Fitting a nanobody to the helices of a TetR family protein

A lone tryptophan sits in the largely helical site considered here, among other aromatic side chains and a scattering of charges. The target is a TetR family bacterial regulatory protein from Lachnospiraceae, possibly just one domain of it, and the binder is a nanobody. Every structure and binding outcome here comes from computation, not measurement.

Target sequence: MSGFTKEIIAKTFTELLDEKPMSKITVKDIVERCGVNRNTFYYHFKDIPDVVEFILKKKWDEILEHPQDRASILECMEEMADLVRNNRKVMFNVYRSVKKDTFLFYMNEISNYIIMEYFRKNADQFDLDEGEIRILIQYYKCLFMGFLMEWLDNNLKSDFGEEMRQASRLFEKHPELHAVLNRSE

Starting nanobody: EVQLLESGGGLVQPGGSLRLSCAASGRTAFLIAMGWFRQAPGKGREFVATIYWYSGITYYGDSVKGRFTISRDNSKNTAYLQMNSLRAEDTAVYYCAAIRPISLFFDYPEKYDYWGQGTQVTVSS

Co-folded model of the target and the binder:
Amino acid sequence: MSGFTKEIIAKTFTELLDEKPMSKITVKDIVERCGVNRNTFYYHFKDIPDVVEFILKKKWDEILEHPQDRASILECMEEMADLVRNNRKVMFNVYRSVKKDTFLFYMNEISNYIIMEYFRKNADQFDLDEGEIRILIQYYKCLFMGFLMEWLDNNLKSDFGEEMRQASRLFEKHPELHAVLNRSE
Amino acid sequence: EVQLLESGGGLVQPGGSLRLSCAASGRTAFLIAMGWFRQAPGKGREFVATIYWYSGITYYGDSVKGRFTISRDNSKNTAYLQMNSLRAEDTAVYYCAAIRPISLFFDYPEKYDYWGQGTQVTVSS
């Protein structure tokens, strides 16, 4: 039943994170709310950042549950944006609680993971070697992070998920936007 | 499937240097991080160093910080551990390891999915 205990702890932490910044949540707060002791917490998790890792992997696994159903990497990235938007209060409480460099590290590694998993599960559809796949993972990760950082720098005022959807539709309608421009001169 | 192959171990005198290599083969584009752990007789695996493959960010165990440097060569799918100012307590089997799924807990052996077979480093006069 250790899986249930990890999920109870994670659920409790998520509820607390919806109420207050991560910096104000202690292991004591978590164990008191969910009715386990400190030893049980530390049996399953090293610390609170380890709980965060567990939660994020579960959330992103929901996006990846049906990878073969997605038409494109751009659709995957739209779902990533929707997940961030639908959890903006939690995201803001984490963002407020950590140094910017730490937040960027988390978001970069999560974005790498999701984009990696898209390509891993769809690799047979592409005639690409490992080096080419590595370049595409980096490319799409930087694109997503660019939109995310603009959104964060604009104090969450824009709808960057909708901006990404609009960009995706433009590329689908106008695939020549990525074409090498030929000059008649 | 990823396979890891360590090389570069051996016998060295205190104060000397060694460079370990870990070559990765297989589906290497999907690795998050590569690093080293070490195990002395009768002890658990101790974190030595990790490099996050795409960001290039590095982390070191407290006992080796300032003496060891981890690096990578993407074109060869290889990570390197430069070990300087070696001491007797650095004597151990050194294991290369890699993470595929996301992990921010680079210093926990349980987070690593792939392991090499190990290379012996012995520091003695």
């Amino acid at each position: 039943m250790s899986g249930f205990t990890k999920e109870i702890i994670a659920k409790t932490f998520t509820e607390l994170l919806d109420e207050k910044p991560m910096s104000k949540i202690t292991v004591k707060d978590i164990v008191e709310r969910c009715g386990v002791n400190r030893n049980t917490f530390y049996y399953h998790f090293k610390d609170i950042p380890d709980v965060v890792e567990f939660i994020l992997k579960k959330k992103w696994d929901e996006i990846l549950e049906h990878p073969q159903d997605r038409a494109s990497i751009l659709e995957c990235m739209e779902e990533m944006a929707d997940l961030v938007r639908n959890n903006r209060k939690v995201m803001f409480n984490v963002y407020r609680s950590v140094k910017k460099d730490t937040f960027l590290f988390y978001m970069n590694e999560i974005s790498n993971y999701i984009i990696m998993e898209y390509f891993r599960k769809n690799a047979d559809q592409f005639d690409l070697d490992e080096g080419e796949i590595r370049i595409l993972i980096q490319y799409y990760k930087c694109l997503f992070m660019g939109f995310l950082m603009e959104w964060l720098d604009n104090n969450l005022k824009s709808d960057f998920g909708e901006e990404m959807r609009q960009a995706s539709r433009l590329f689908e309608k106008h695939p020549e936007l990525h074409a090498v421009l030929n000059r008649s001169e | 499937e990823v396979q890891l192959l360590e090389s570069g171990g051996g016998l060295v005198q205190p104060g000397g240097s060694l460079r370990l290599s870990c070559a990765a083969s297989g589906r290497t584009a999907f690795l998050i991080a590569m690093g080293w752990f070490r195990q002395a007789p009768g002890k658990g695996r101790e974190f030595v160093a990790t490099i996050y493959w795409y960001s290039g960010i590095t982390y070191y165990g407290d006992s080796v910080k300032g003496r060891f440097t981890i690096s990578r060569d993407n074109s060869k799918n290889t990570a390197y551990l430069q070990m300087n100012s070696l001491r007797a307590e650095d004597t151990a089997v050194y294991y290369c390891a890699a993470i595929r799924p996301i992990s921010l807990f680079f210093d926990y052996p349980e987070k690593y999915d792939y392991w090499g077979q190990g290379t012996q480093v012995t520091v003695s006069s």

Residues are numbered sequentially along each chain, without an antibody scheme. Initially, CDR1 lies against target Y113, M116 and E130, CDR2 spans target F105 to I137, and CDR3 touches target Y106, E109 and R120. Each step makes substitutions in the binder and is compared with the incumbent, the best design so far.

When I102F is applied, contact with the target should strengthen. The CDR3 isoleucine rests on target E109 and Y113; phenylalanine keeps both and reaches E53, K57 and I110, probably because its ring fills more space. Binder R100 also gains a salt bridge to target E117. This becomes the incumbent.

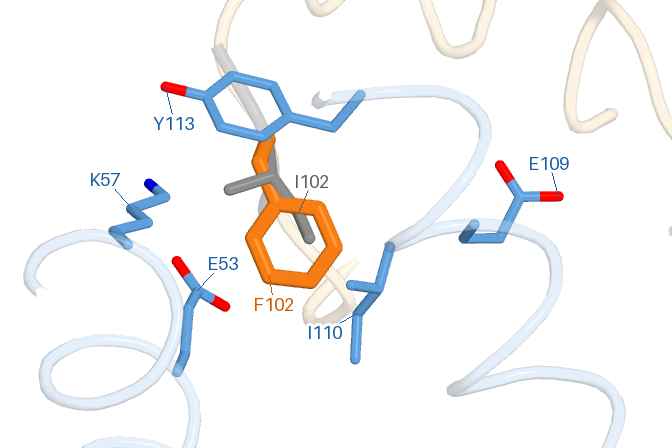
I102F beside target E53, K57, E109, I110 and Y113, with the old side chain gray, the new one orange and the target's residues blue. These views use one predicted model apiece and draw its polar contacts as dashes; the description keeps to bonds found in a majority of the models.

Consider Y54N, which is predicted to hurt binding. The CDR2 tyrosine lies against target N112, M116, R134, I137 and Q138. Asparagine retains only N112, apparently too small to span this patch, so tyrosine stays.

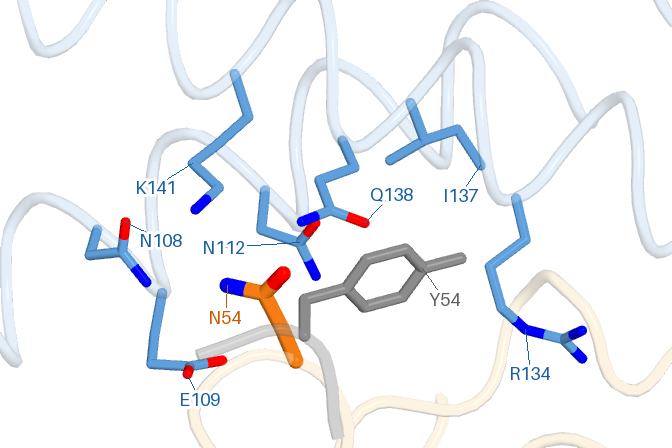
Y54N with target N112, R134, I137 and Q138.

When L104N is introduced into the incumbent, predicted binding declines sharply. The CDR3 leucine touches target F105, Y106 and E109, and its backbone hydrogen-bonds to E53. The variant cannot be placed reliably; a polar amide plausibly suits those aromatic neighbours poorly.

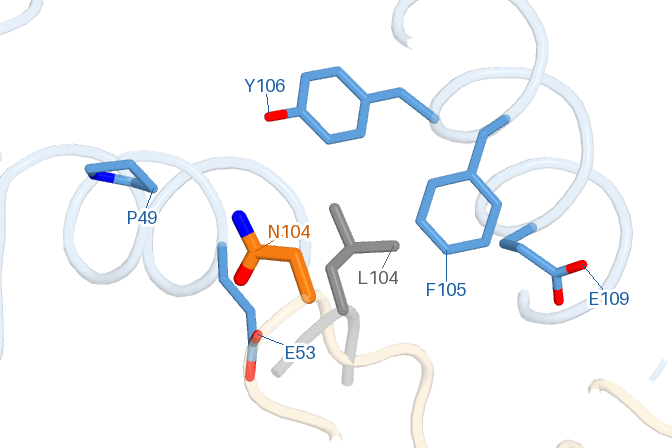
L104N overlaid on the earlier pose, near target E53, F105 and Y106.

With Y54T, contact with the target should weaken. No dependable pose emerges, so the structural cause is uncertain, but short, branched threonine seems unlikely to cover tyrosine's span from target N112 to Q138.

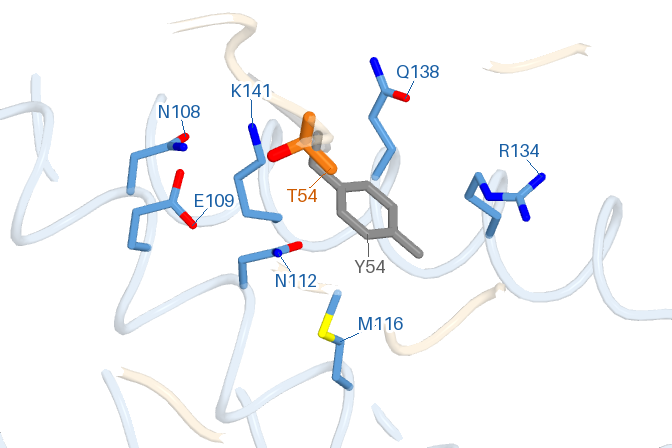
Y54T with target N112, M116, R134 and Q138.

Take P101E and L104F together: they are expected to help binding. Binder P101 has no lasting contact, whereas glutamate meets target Y113. Binder F104 keeps the backbone bond to target E53 and the contact with Y106, and adds hydrophobic V52 and L56. This step cannot apportion the credit, and both substitutions carry forward.

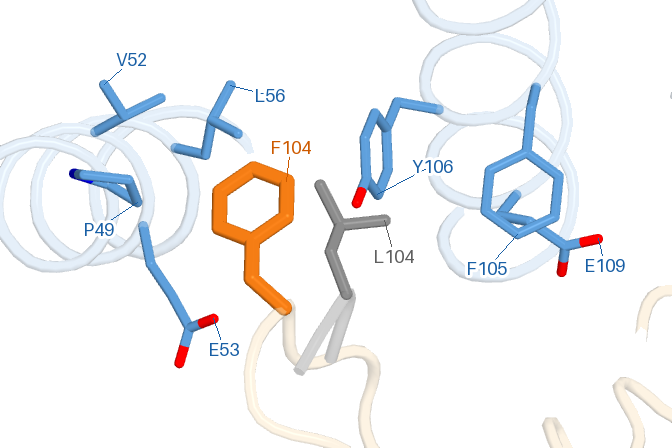
L104F with target V52, E53, L56 and Y106.

When S103T enters the incumbent, modelled binding improves. Serine and threonine both hydrogen-bond to target E53, so the contacts do not explain the gain, though threonine's branch may steady CDR3. The substitution is kept.

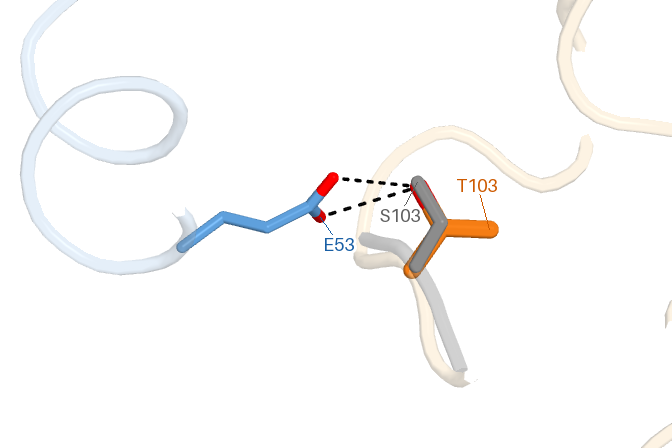
S103T beside target E53.

When Y54G and T103V are applied, contact should weaken greatly. Glycine gives up the tyrosine's whole patch. Valine resembles threonine in shape but lacks its hydroxyl, and only grazes target E53. Either loss could matter, and the incumbent stands.

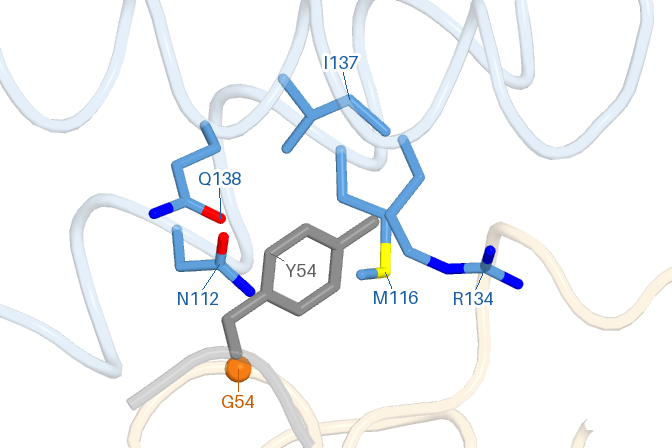
Y54G with target N112, M116, R134, I137 and Q138.

Now consider R100W, predicted to hurt binding badly. Arginine forms a salt bridge with target E117, despite sitting near positive R120. Tryptophan leans on R120 but gives up that bridge, and binder E101 loses the one it now makes to target K57. These charge pairs seem worth more than the new packing.

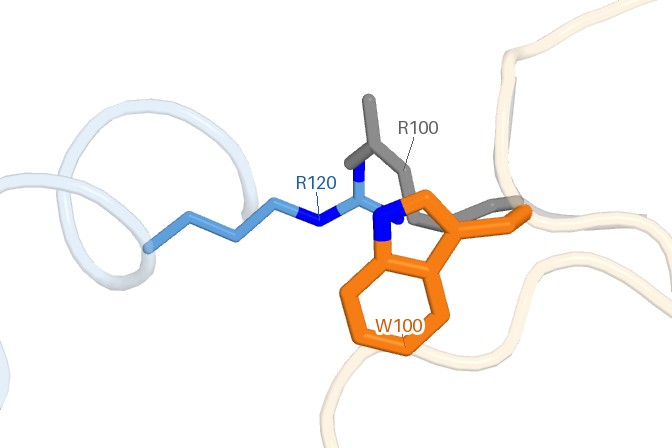
R100W near target R120, with the old binder overlaid on the new pose.

When F105Y is introduced, predicted binding falls steeply. The binder's F105 lies against target K46, D47, P49, D50 and E53, while tyrosine holds no stable contact. Even among these charged residues, there may be no comfortable place for an added hydroxyl.

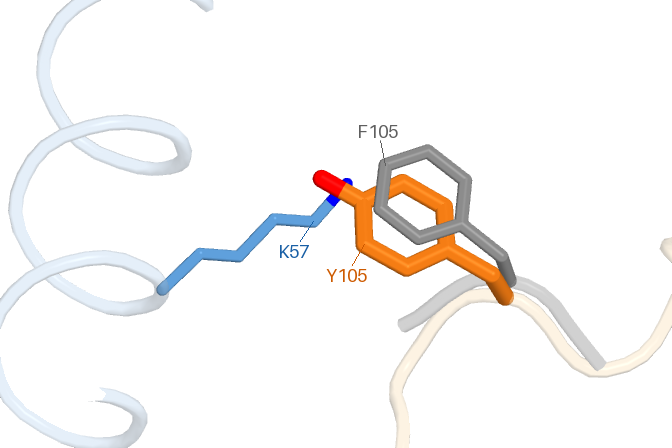
F105Y near target K57, with the old binder overlaid on the new pose.

With I32G and F102G applied, contact should weaken markedly. Binder I32 loses target Y113 and M116. Binder F102, by now nestled among target W60, Y106, E109, I110 and Y113, becomes a glycine that merely brushes W60. Lost hydrophobic packing is the likely cost, though neither substitution is isolated.

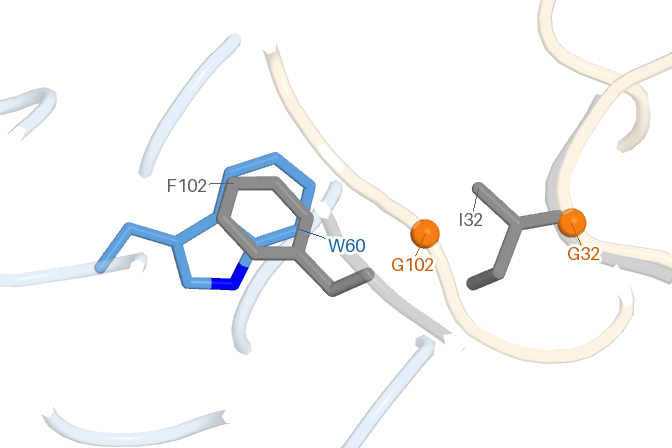
F102G and I32G with target W60, the old binder overlaid on the new pose.

Take E101W, which is expected to do considerable harm. Glutamate pairs with target K57 and touches Y113; tryptophan instead lies on K57, W60 and D61. The pose shifts, and CDR1 loses its salt bridge and backbone hydrogen bonds to target E130. A bulky local gain apparently costs a distant anchor.

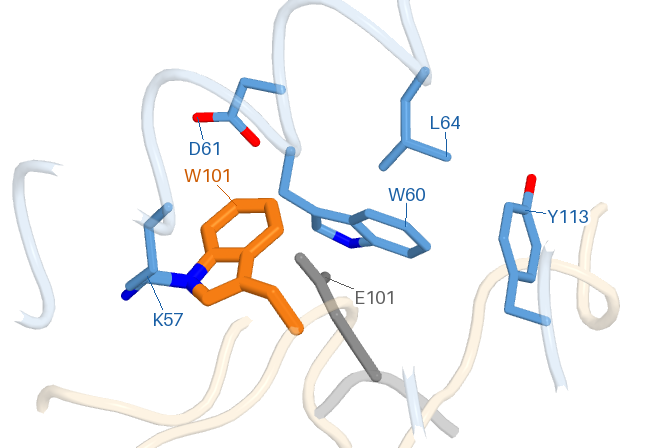
E101W with target K57, W60, D61 and Y113.

When S55N is introduced into the incumbent, computed binding declines sharply. This CDR2 serine hydrogen-bonds to target E109, and the variant has no trustworthy pose. Asparagine can also donate hydrogen bonds, so its greater size or different geometry may be the problem.

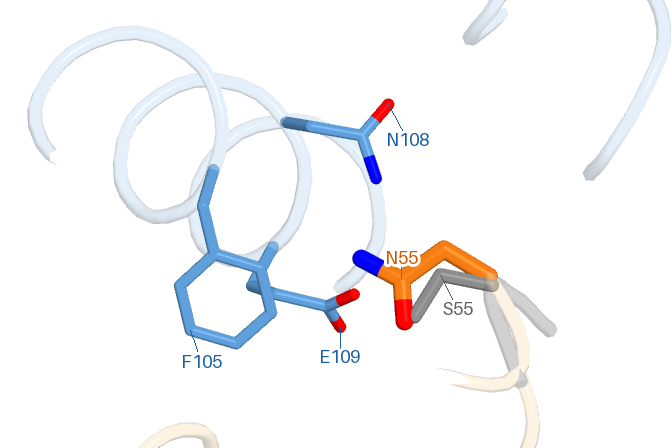
S55N overlaid on the earlier pose, near target F105, N108 and E109.

When Y54H is applied, contact should weaken. Of the tyrosine's partners, histidine keeps only target N112, and binder Y59 loses target F105. With asparagine, threonine and glycine, this suggests that the position needs tyrosine's reach, which a smaller ring cannot supply.

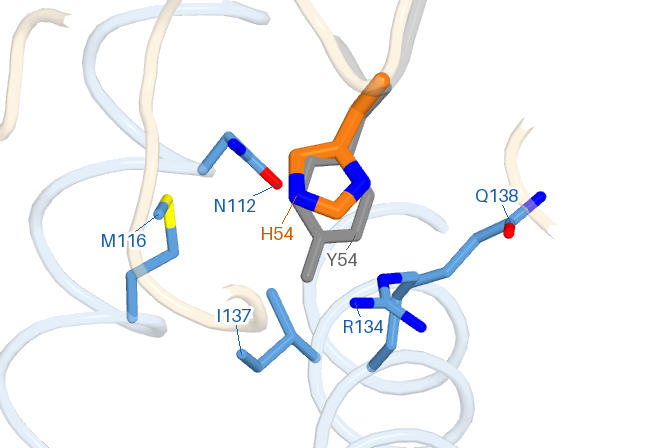
Y54H with target N112, M116, R134, I137 and Q138.

Consider I32G with T103G, a pair predicted to hurt binding severely. It removes the side chains that touch target Y113 and M116 and hydrogen-bond to E53, and no reliable pose results. Glycine may also loosen both loops, but the separate effects are unknown.

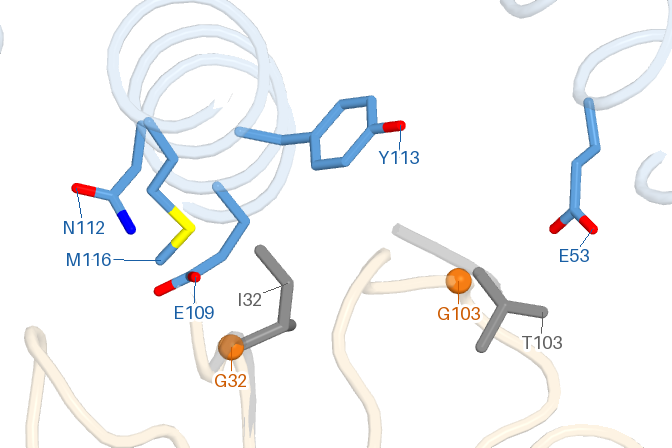
I32G and T103G overlaid on the earlier pose, with target E53, Y113 and M116.

When E101P is introduced, modelled binding drops substantially. Restoring the original proline removes the salt bridge to target K57 and leaves only a glancing contact with Y113, while binder F102 loses target Y106. This isolates glutamate's value in the incumbent; since tryptophan also fares poorly, charge is a likely reason.

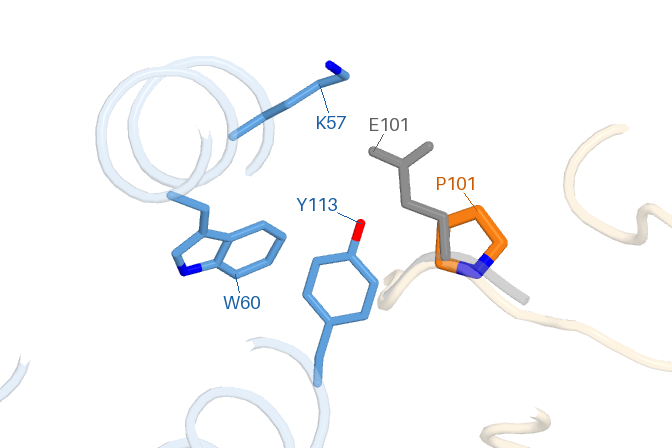
E101P with target K57, W60 and Y113.

With F102R and F105I applied, contact should weaken greatly. The binder gives up one ring beside target W60 and Y113 and another beside P49, and its placement becomes uncertain. A charge in a largely hydrophobic pocket could be responsible, as could the lost flat surface at 105.

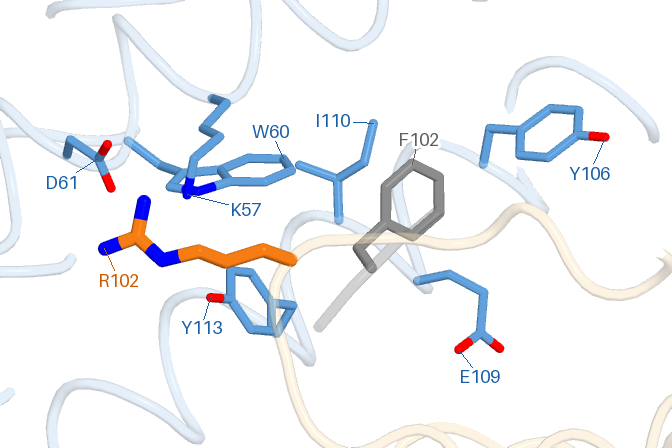
F102R overlaid on the earlier pose, near target W60, Y106, I110 and Y113.

Take F104Y, which is expected to hurt binding badly. Phenylalanine sits among target P49, V52, E53, L56 and Y106. Tyrosine keeps Y106 but moves to hydrogen-bond with D61 and the K57 backbone, and binder R100 and E101 lose their salt bridges. As with asparagine, a polar group seems ill suited to this pocket.

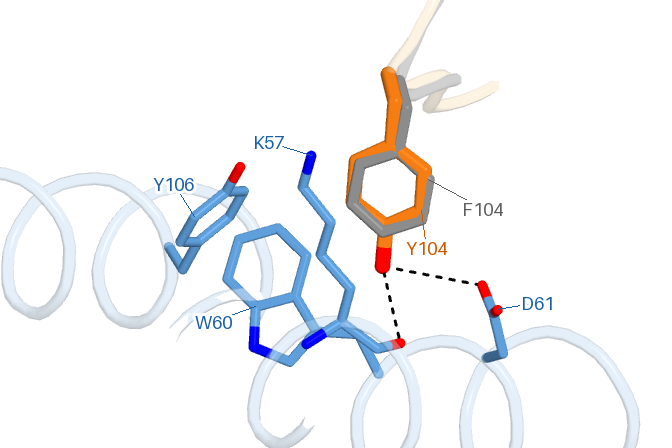
F104Y near target K57, W60, D61 and Y106, with the old binder overlaid on the new pose.

The best design overall carries P101E, I102F, S103T and L104F, all in CDR3. It is predicted to bind far better than the start, with a confidently modelled interface.

Final nanobody: EVQLLESGGGLVQPGGSLRLSCAASGRTAFLIAMGWFRQAPGKGREFVATIYWYSGITYYGDSVKGRFTISRDNSKNTAYLQMNSLRAEDTAVYYCAAIREFTFFFDYPEKYDYWGQGTQVTVSS

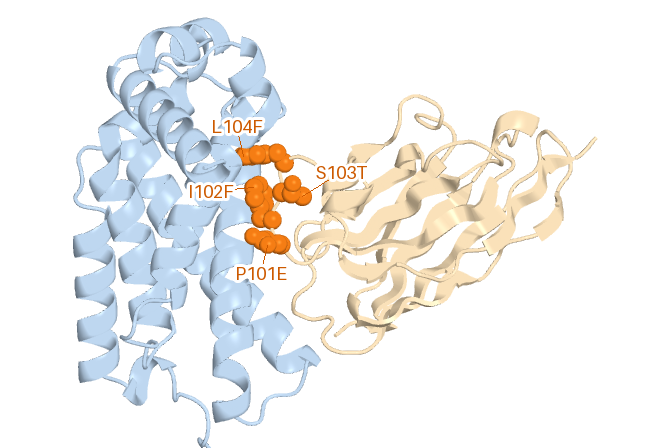
The final complex, with the target pale blue, the binder pale orange and side chains that differ from the start as orange spheres.

For this target, the predictions favor a CDR3 that combines nonpolar rings with well-placed polar groups. They favor phenylalanine at binder 102, against target W60, I110 and Y113; at 104, against V52 and L56; and at 105, against P49 and its charged neighbours. Alongside these, binder R100 pairs with target E117, binder E101 with target K57, and binder T103 offers target E53 a hydroxyl.

In CDR2, they favor a long aromatic side chain at 54 and a small hydrogen-bond donor at 55. CDR1 holds target E130 and supplies hydrophobic packing through binder F30 and I32, although F30 is never varied and I32 never alone. The changes to avoid are shrinking binder 54, enlarging 55, adding polar groups at 104 or 105, trading the charges at 100 or 101 for bulk, and stripping pairs of contacting side chains down to glycine.